# Mutating a helical minibinder against EbsC

The target was EbsC, a putative Cys-tRNA(Pro)/Cys-tRNA(Cys) deacylase from Enterococcus faecalis: MAKKKTQQKTNAMRMVEQHKVPYKEYEFAWSEDHLSAESVAESLGIEKGRIFKTLVTVGNKTGPVVAVIPGNQELDLKKLAKASGNKKVEMLHLKDLEATTGYIRGGCSPIGMKKQFPTYLAEEAQQYSAIIVSAGKRGMQIELAPEAILSLTNGQFAEITTKE

The starting design was a minibinder of 66 residues: MVTEKQRKRIIALGKKLIAQGIRAEIAFEKSYGDASPEQKEVYIEMLAKVLANSFVNKSKQIINEN

Predicted starting complex, target first:
Amino acid sequence: MAKKKTQQKTNAMRMVEQHKVPYKEYEFAWSEDHLSAESVAESLGIEKGRIFKTLVTVGNKTGPVVAVIPGNQELDLKKLAKASGNKKVEMLHLKDLEATTGYIRGGCSPIGMKKQFPTYLAEEAQQYSAIIVSAGKRGMQIELAPEAILSLTNGQFAEITTKE
Amino acid sequence: MVTEKQRKRIIALGKKLIAQGIRAEIAFEKSYGDASPEQKEVYIEMLAKVLANSFVNKSKQIINEN
């Protein structure tokens, strides 16, 4: 058993601990083949709607804009543009993710990015007392209140999914 | 100058955010009721900040729409 590997802290973990936010950590086996929210939920034994993915876009006025949405839903780029005061947003190219956020694919947290970017959490999060987002490294998730995420990111709730 | 329609919408926004705050606090106690007193105080401060920011931002949107 590799006991020492669980002690390394990401920026997201350090911020949550430094601010004394109530939270839980979850580990899972990370795989290139299965990155879906359903796969993660099954691995952790939790409701799939509580797992949220972090997507980074680039707005024509603001630069990077962060969207946090349920993992089983799709981002509505027009709704995000409207919420963020941009005429247009487009997905950040994956090759630019680490340089922009400090995180790699499969380990991108909304908390603790290199810079504070405008951050929007899907309103669907309000139905849960706690939601699950990346802890900032592959195979690690954190669970905390939606309002704590918004406070740590200076973000706000918004309608940003494609649901009808 | 804020119109009567805008004023009514801002009042409705305030009532919605109060209800949201009550629901959020109840949900937090259900999931994190065993948190330390310090952690609970941190959550309340974070919740208050989120609600205040939401009120200010959405009120500005209401005023700027008309």

Let's look at the site. On the target, the binder's first helix met the loops around Pro22 and Ser129. Its second helix ran past His19 to Val21 and along the target helix spanning Glu147 to Leu152, toward Asn154 and Gln156.

All the structures and binding effects here were computed by a model, not measured. Each candidate was made from the best design so far, the incumbent, and compared with it.

## A27M, Y32W, V42S and N53K

At the start, binder Ala27 touched target Ser129, and Tyr32 lay against target Pro22 and Ala130. Val42 met target Lys20, while Asn53 grazed target Asn154.

The predicted effect was positive, and this candidate became the incumbent. Met27 spanned target Gln127 to Ser129, and Trp32 added target Tyr23, Lys24 and Glu143. Ser42 and Lys53 hydrogen-bonded to the target backbone at His19 and Asn154 respectively, although binder Lys49 lost its bond to target Ser151. Broader coverage probably helped, but no single mutation can take the credit.

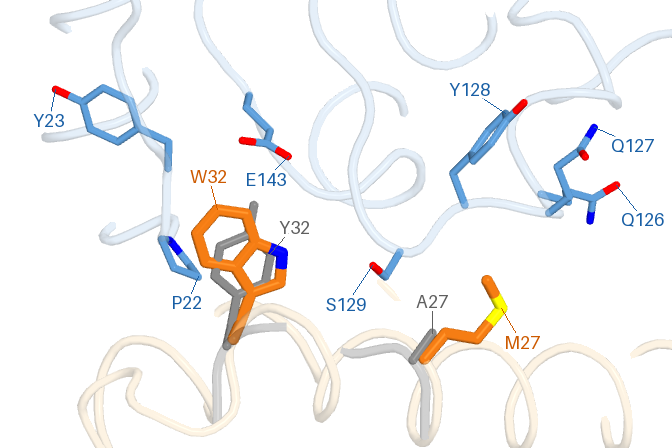
Y32W and A27M near target Pro22, Tyr23 and Gln127 to Ser129, with old side chains gray, new ones orange and target residues blue. In every panel, a dashed line is a polar contact in that particular model; the description keeps to bonds found in a majority of the models.

## Q39W, M46Q and N57T

Binder Gln39 rested on target Lys20 and Pro22, and Asn57 skimmed target Gln156. Met46 sat among target His19, Val21, Ala148, Ser151 and Leu152.

Here the predicted effect was strongly negative. The binder could not be placed reliably, so there were no new contacts to interpret. Crowding at 39 or a polar amide in the largely nonpolar niche at 46 may have been responsible.

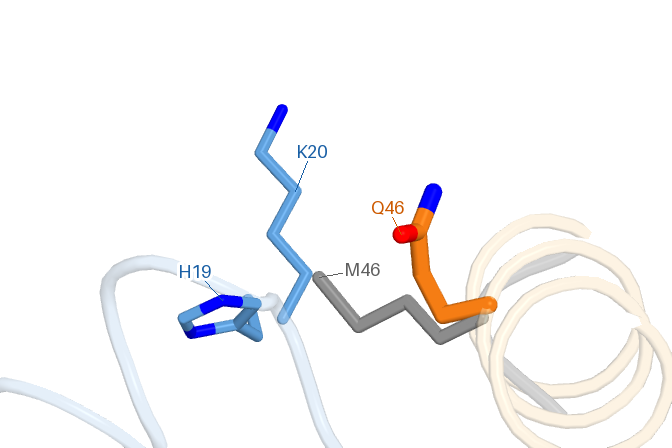
M46Q near target His19 and Lys20, with the old binder laid onto the new pose.

## A24Y, S31L and A35I

These mutations enlarged small binder residues. Ala24 had brushed target Glu147, Ser31 had hydrogen-bonded to target Ser129, and Ala35, in the loop, had touched target Pro22.

The result was a large negative predicted effect, with no dependable binding geometry. Perhaps the site lacked room, and leucine could not have supplied serine's hydroxyl bond.

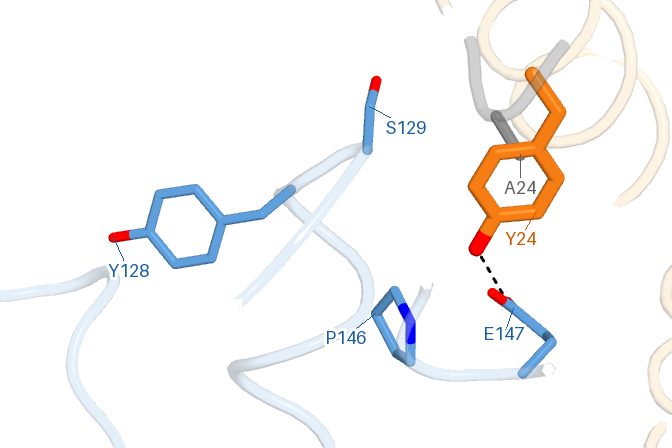
A24Y near target Tyr128 and Glu147, with the old binder overlaid on the new pose.

## K5E, S31T and Y43F

Binder Lys5 had no stable partner, and Ser31 bonded to target Ser129. Tyr43 leaned on target Ala145 and hydrogen-bonded to target Glu147.

With a positive predicted effect, this candidate took over as incumbent. Thr31 kept the hydrogen bond, Glu5 stayed out of contact, and Phe43 lay against target Ala145 and Glu147, while Trp32 let go of target Ala130. The tyrosine hydroxyl seemed dispensable, and a slightly more nonpolar face may have fitted better.

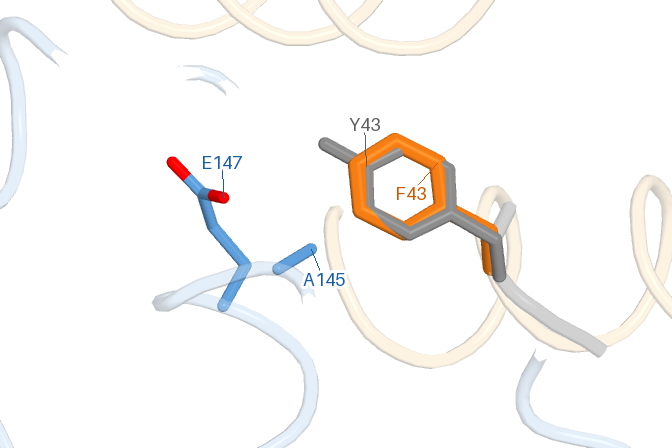
Y43F beside target Ala145 and Glu147.

## R9K, Q20R and V56E

Of these binder residues, only Gln20 engaged the target steadily, through a hydrogen bond to Gln126.

The predicted effect was about neutral, and the incumbent stayed. Arg20 preserved that bond and the other mutated positions remained unengaged, which may explain the tie. Binder Lys58 lost a salt bridge to target Glu123 at no evident cost.

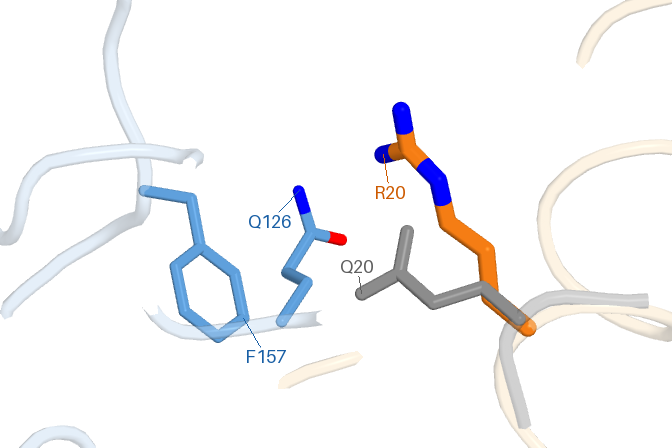
Q20R near target Gln126 and Phe157.

## Q20R, M27K, W32F and N57V

In the incumbent, Gln20 bonded to target Gln126, Met27 covered target Gln127 to Ser129, Trp32 covered target Pro22 to Lys24, and Asn57 hardly reached target Gln156.

Together the mutations had an essentially neutral predicted effect and were not kept. Arg20 and Lys27 both bonded to target Gln126, Phe32 touched target Pro22, Ala130 and Leu144, and Val57 settled against target Gln156. Lysine's long stem still met target Tyr128 and Ser129, plausibly standing in for methionine.

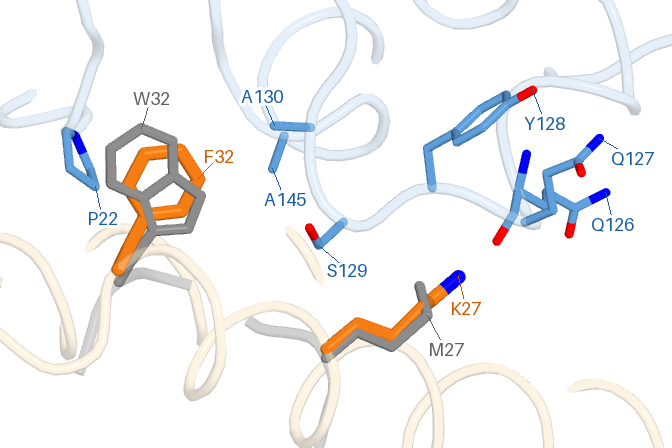
W32F and M27K near target Pro22 and Gln126 to Ala130.

## W32F, K53L and N57V

Alongside Trp32, on target Pro22 to Lys24, and Asn57, just reaching target Gln156, this candidate replaced Lys53, which hydrogen-bonded to target Asn154.

Its predicted effect was negligible, leaving the incumbent in place. Leu53 lost those bonds, while Phe32 met target Pro22, Ala130, Leu144 and Ala145, and Val57 met target Gln156. New packing may have offset the lost polar contacts.

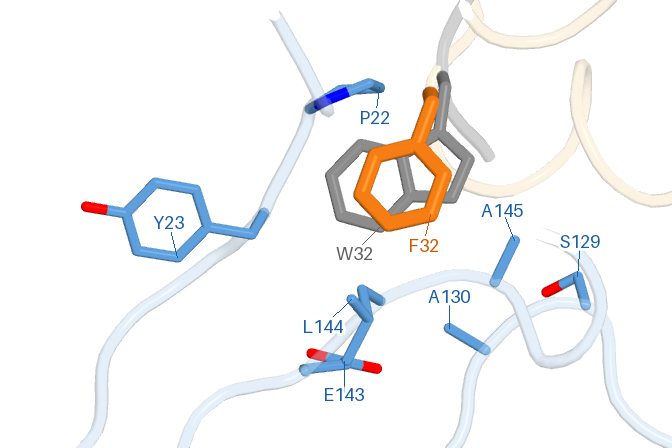
W32F among target Pro22, Ala130, Leu144 and Ala145.

## E4K, Q20R and I44K

Binder Glu4 and Ile44 had no lasting target contacts, whereas Gln20 bonded to target Gln126.

A slightly positive predicted effect made this the new incumbent. Neither lysine found a steady partner, Arg20 only grazed target Gln126, and binder Lys58 lost its salt bridge. The contacts did not explain the gain.

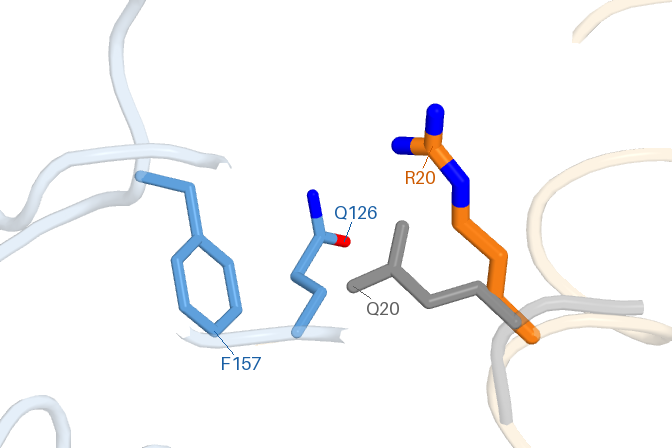
Q20R beside target Gln126 and Phe157.

## W32Y, S42Y and L47H

Binder Trp32 now touched target Pro22 to Lys24 and Ala130. Ser42 bonded to the backbone of target His19 and touched target Lys20, and Leu47 rested on target Glu147.

The predicted effect proved sharply negative. Tyr32 and Tyr42 hydrogen-bonded to target Glu143 and Ser151 respectively, and His47 stayed on target Glu147. But the His19 bond disappeared, as did binder Ala35's contact with target Pro22. A bulky ring at 42 may have shifted the binder, a cost that new hydrogen bonds need not repay.

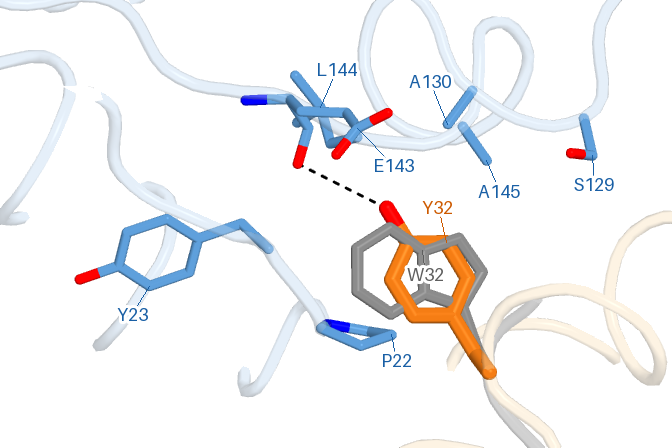
W32Y near target Pro22, Ala130 and Glu143.

## A12E, M27K and M46Q

Binder Ala12 had no regular contact, Met27 lay along target Gln127 to Ser129, and Met46 filled the niche by target Val21 and Leu152.

This combination had a strongly negative predicted effect. Glu12 remained unengaged, Lys27 bonded to the target backbone, and Gln46 retained only target Ala148 and Ser151. Since M27K had been tolerated in other company, lost packing at 46 was the likelier cause.

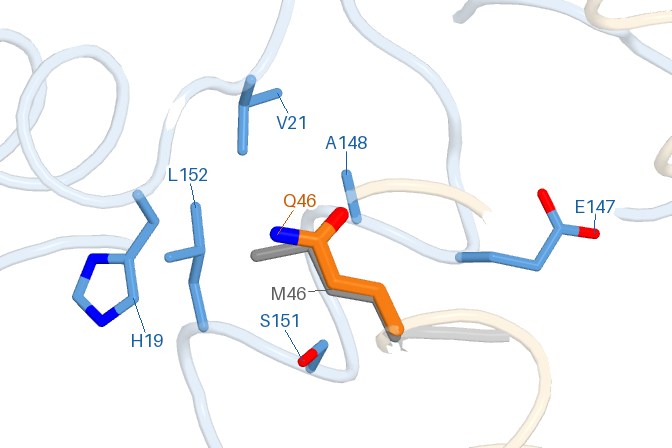
M46Q among target His19, Val21, Ala148, Ser151 and Leu152.

## K8E, G14A, M27Q and V50S

Binder Lys8 and Gly14 lacked stable partners. Met27 covered target Gln127 to Ser129, and Val50 sat against target Glu147, Leu150 and Ser151.

The predicted effect came out negative. Gln27 bonded to the backbone of target Gln126 and Gln127 but left Tyr128, and Ser50 traded its packing for a bond to target Glu147. Binder Trp32 also slipped off target Tyr23 and Lys24. Polar bonds apparently failed to replace nonpolar coverage.

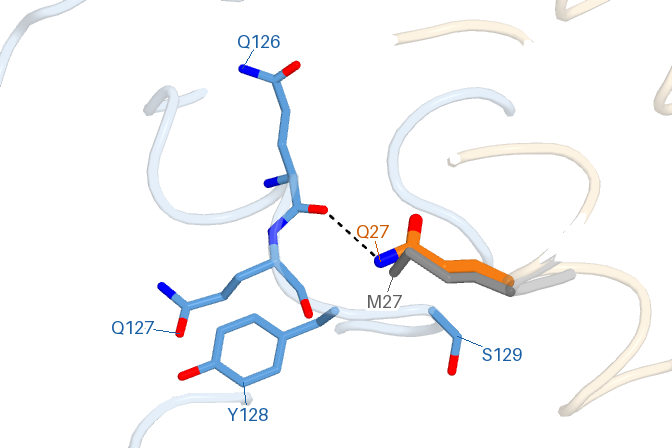
M27Q alongside target Gln126 to Ser129.

## W32F, K53N and N57V

Binder Trp32 covered target Pro22 to Lys24 and Ala130, while Lys53 and Asn57 hydrogen-bonded to target Asn154 and Gln156 respectively.

The incumbent remained, as the predicted effect was roughly neutral. Phe32 met target Pro22, Ala130 and Leu144, Val57 leaned on target Gln156, and Asn53 made only glancing contacts. Binder Lys49 gained bonds to target Ser151 and Asn154, possibly compensating.

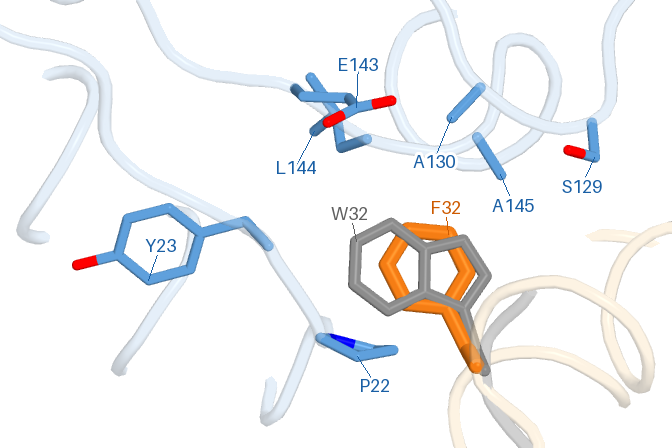
W32F beside target Pro22, Ala130 and Leu144.

## M27S, W32F and Q39W

Binder Met27 had lain across target Gln127 to Ser129, while Trp32 and Gln39 had both touched target Pro22 and its neighbours.

The predicted effect was heavily negative, and the binder's placement became uncertain. Because Phe32 had repeatedly been tolerated, suspicion fell on shortening 27 or enlarging 39.

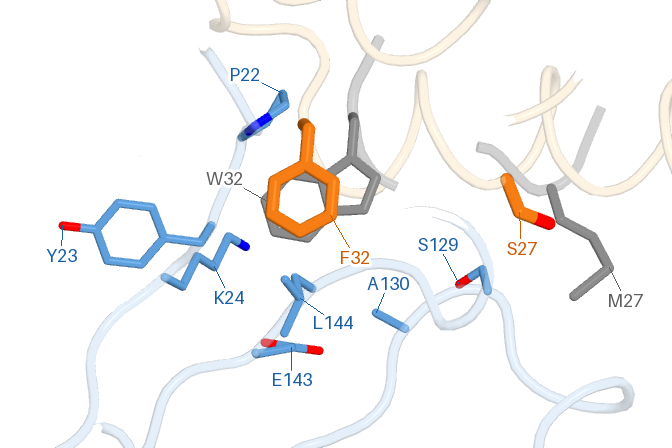
W32F and M27S near target Pro22, Ser129 and Ala130.

## T31Q, Q39D and M46H

Binder Thr31 bonded to target Ser129, Gln39 touched target Lys20 and Pro22, and Met46 reached between target Val21, Ala148 and Leu152.

A large negative predicted effect followed. Gln31 and Asp39 kept those partners, but His46 lost its nonpolar ones, touching target His19 and bonding to target Ser151. That again suggested a need for nonpolar packing at 46, though the position was never mutated alone.

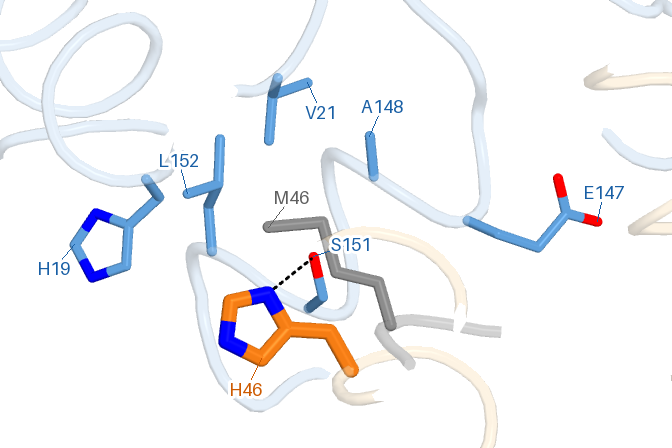
M46H among target His19, Val21, Ser151 and Leu152.

## W32L, F43K and N57R

Binder Trp32 lay over the target's Pro22 region, Phe43 rested on target Ala145 and Glu147, and Asn57 bonded to target Gln156.

For this candidate the predicted effect was strongly negative, and no trustworthy pose emerged. Removing both aromatic rings and putting a charge at 43 may have undermined the interface.

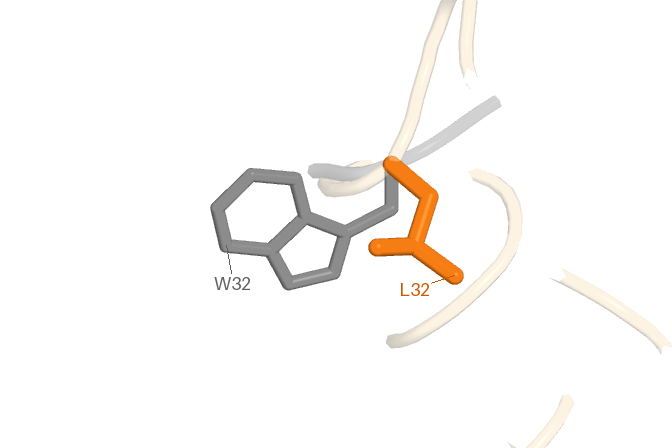
W32L with the old binder laid onto the new pose and no target residue close enough to draw.

## What the target asked of a binder

The overall best design combined A27M, Y32W, V42S and N53K with K5E, S31T and Y43F, then E4K, Q20R and I44K. Against the start, their predicted effect was strongly positive, and the interface was modelled with confidence.

Its sequence was: MVTKEQRKRIIALGKKLIARGIRAEIMFEKTWGDASPEQKESFKEMLAKVLAKSFVNKSKQIINEN

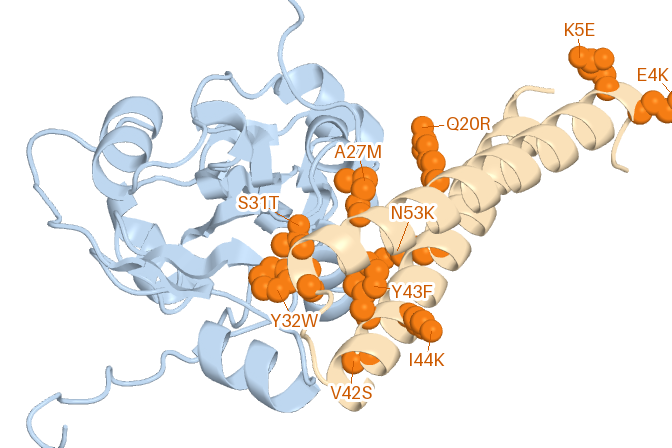
The final complex, with the target pale blue, the binder pale orange and side chains that differ from the start as orange spheres.

So what did the predictions favor? Mutations always came in groups, so these lessons are inferences. On the binder's second helix, they favored nonpolar side chains: methionine at 46 between target Val21, Ala148 and Leu152, supported by Phe43, Leu47 and Val50. On the first helix, they favored a long side chain at 27 along target Tyr128 and Ser129, and an aromatic ring at 32 over target Pro22, with tryptophan and phenylalanine faring similarly.

Around that core, the preferred designs had small hydroxyl residues at binder positions 31 and 42, bonding to target Ser129 and the His19 backbone, while binder positions 20, 53 and 57 were more forgiving. The predictions disfavored combinations that added bulk at binder positions 24, 35, 39 or 42, removed the rings at 32 and 43, or put polar side chains at 46 or 50, even when these made new hydrogen bonds.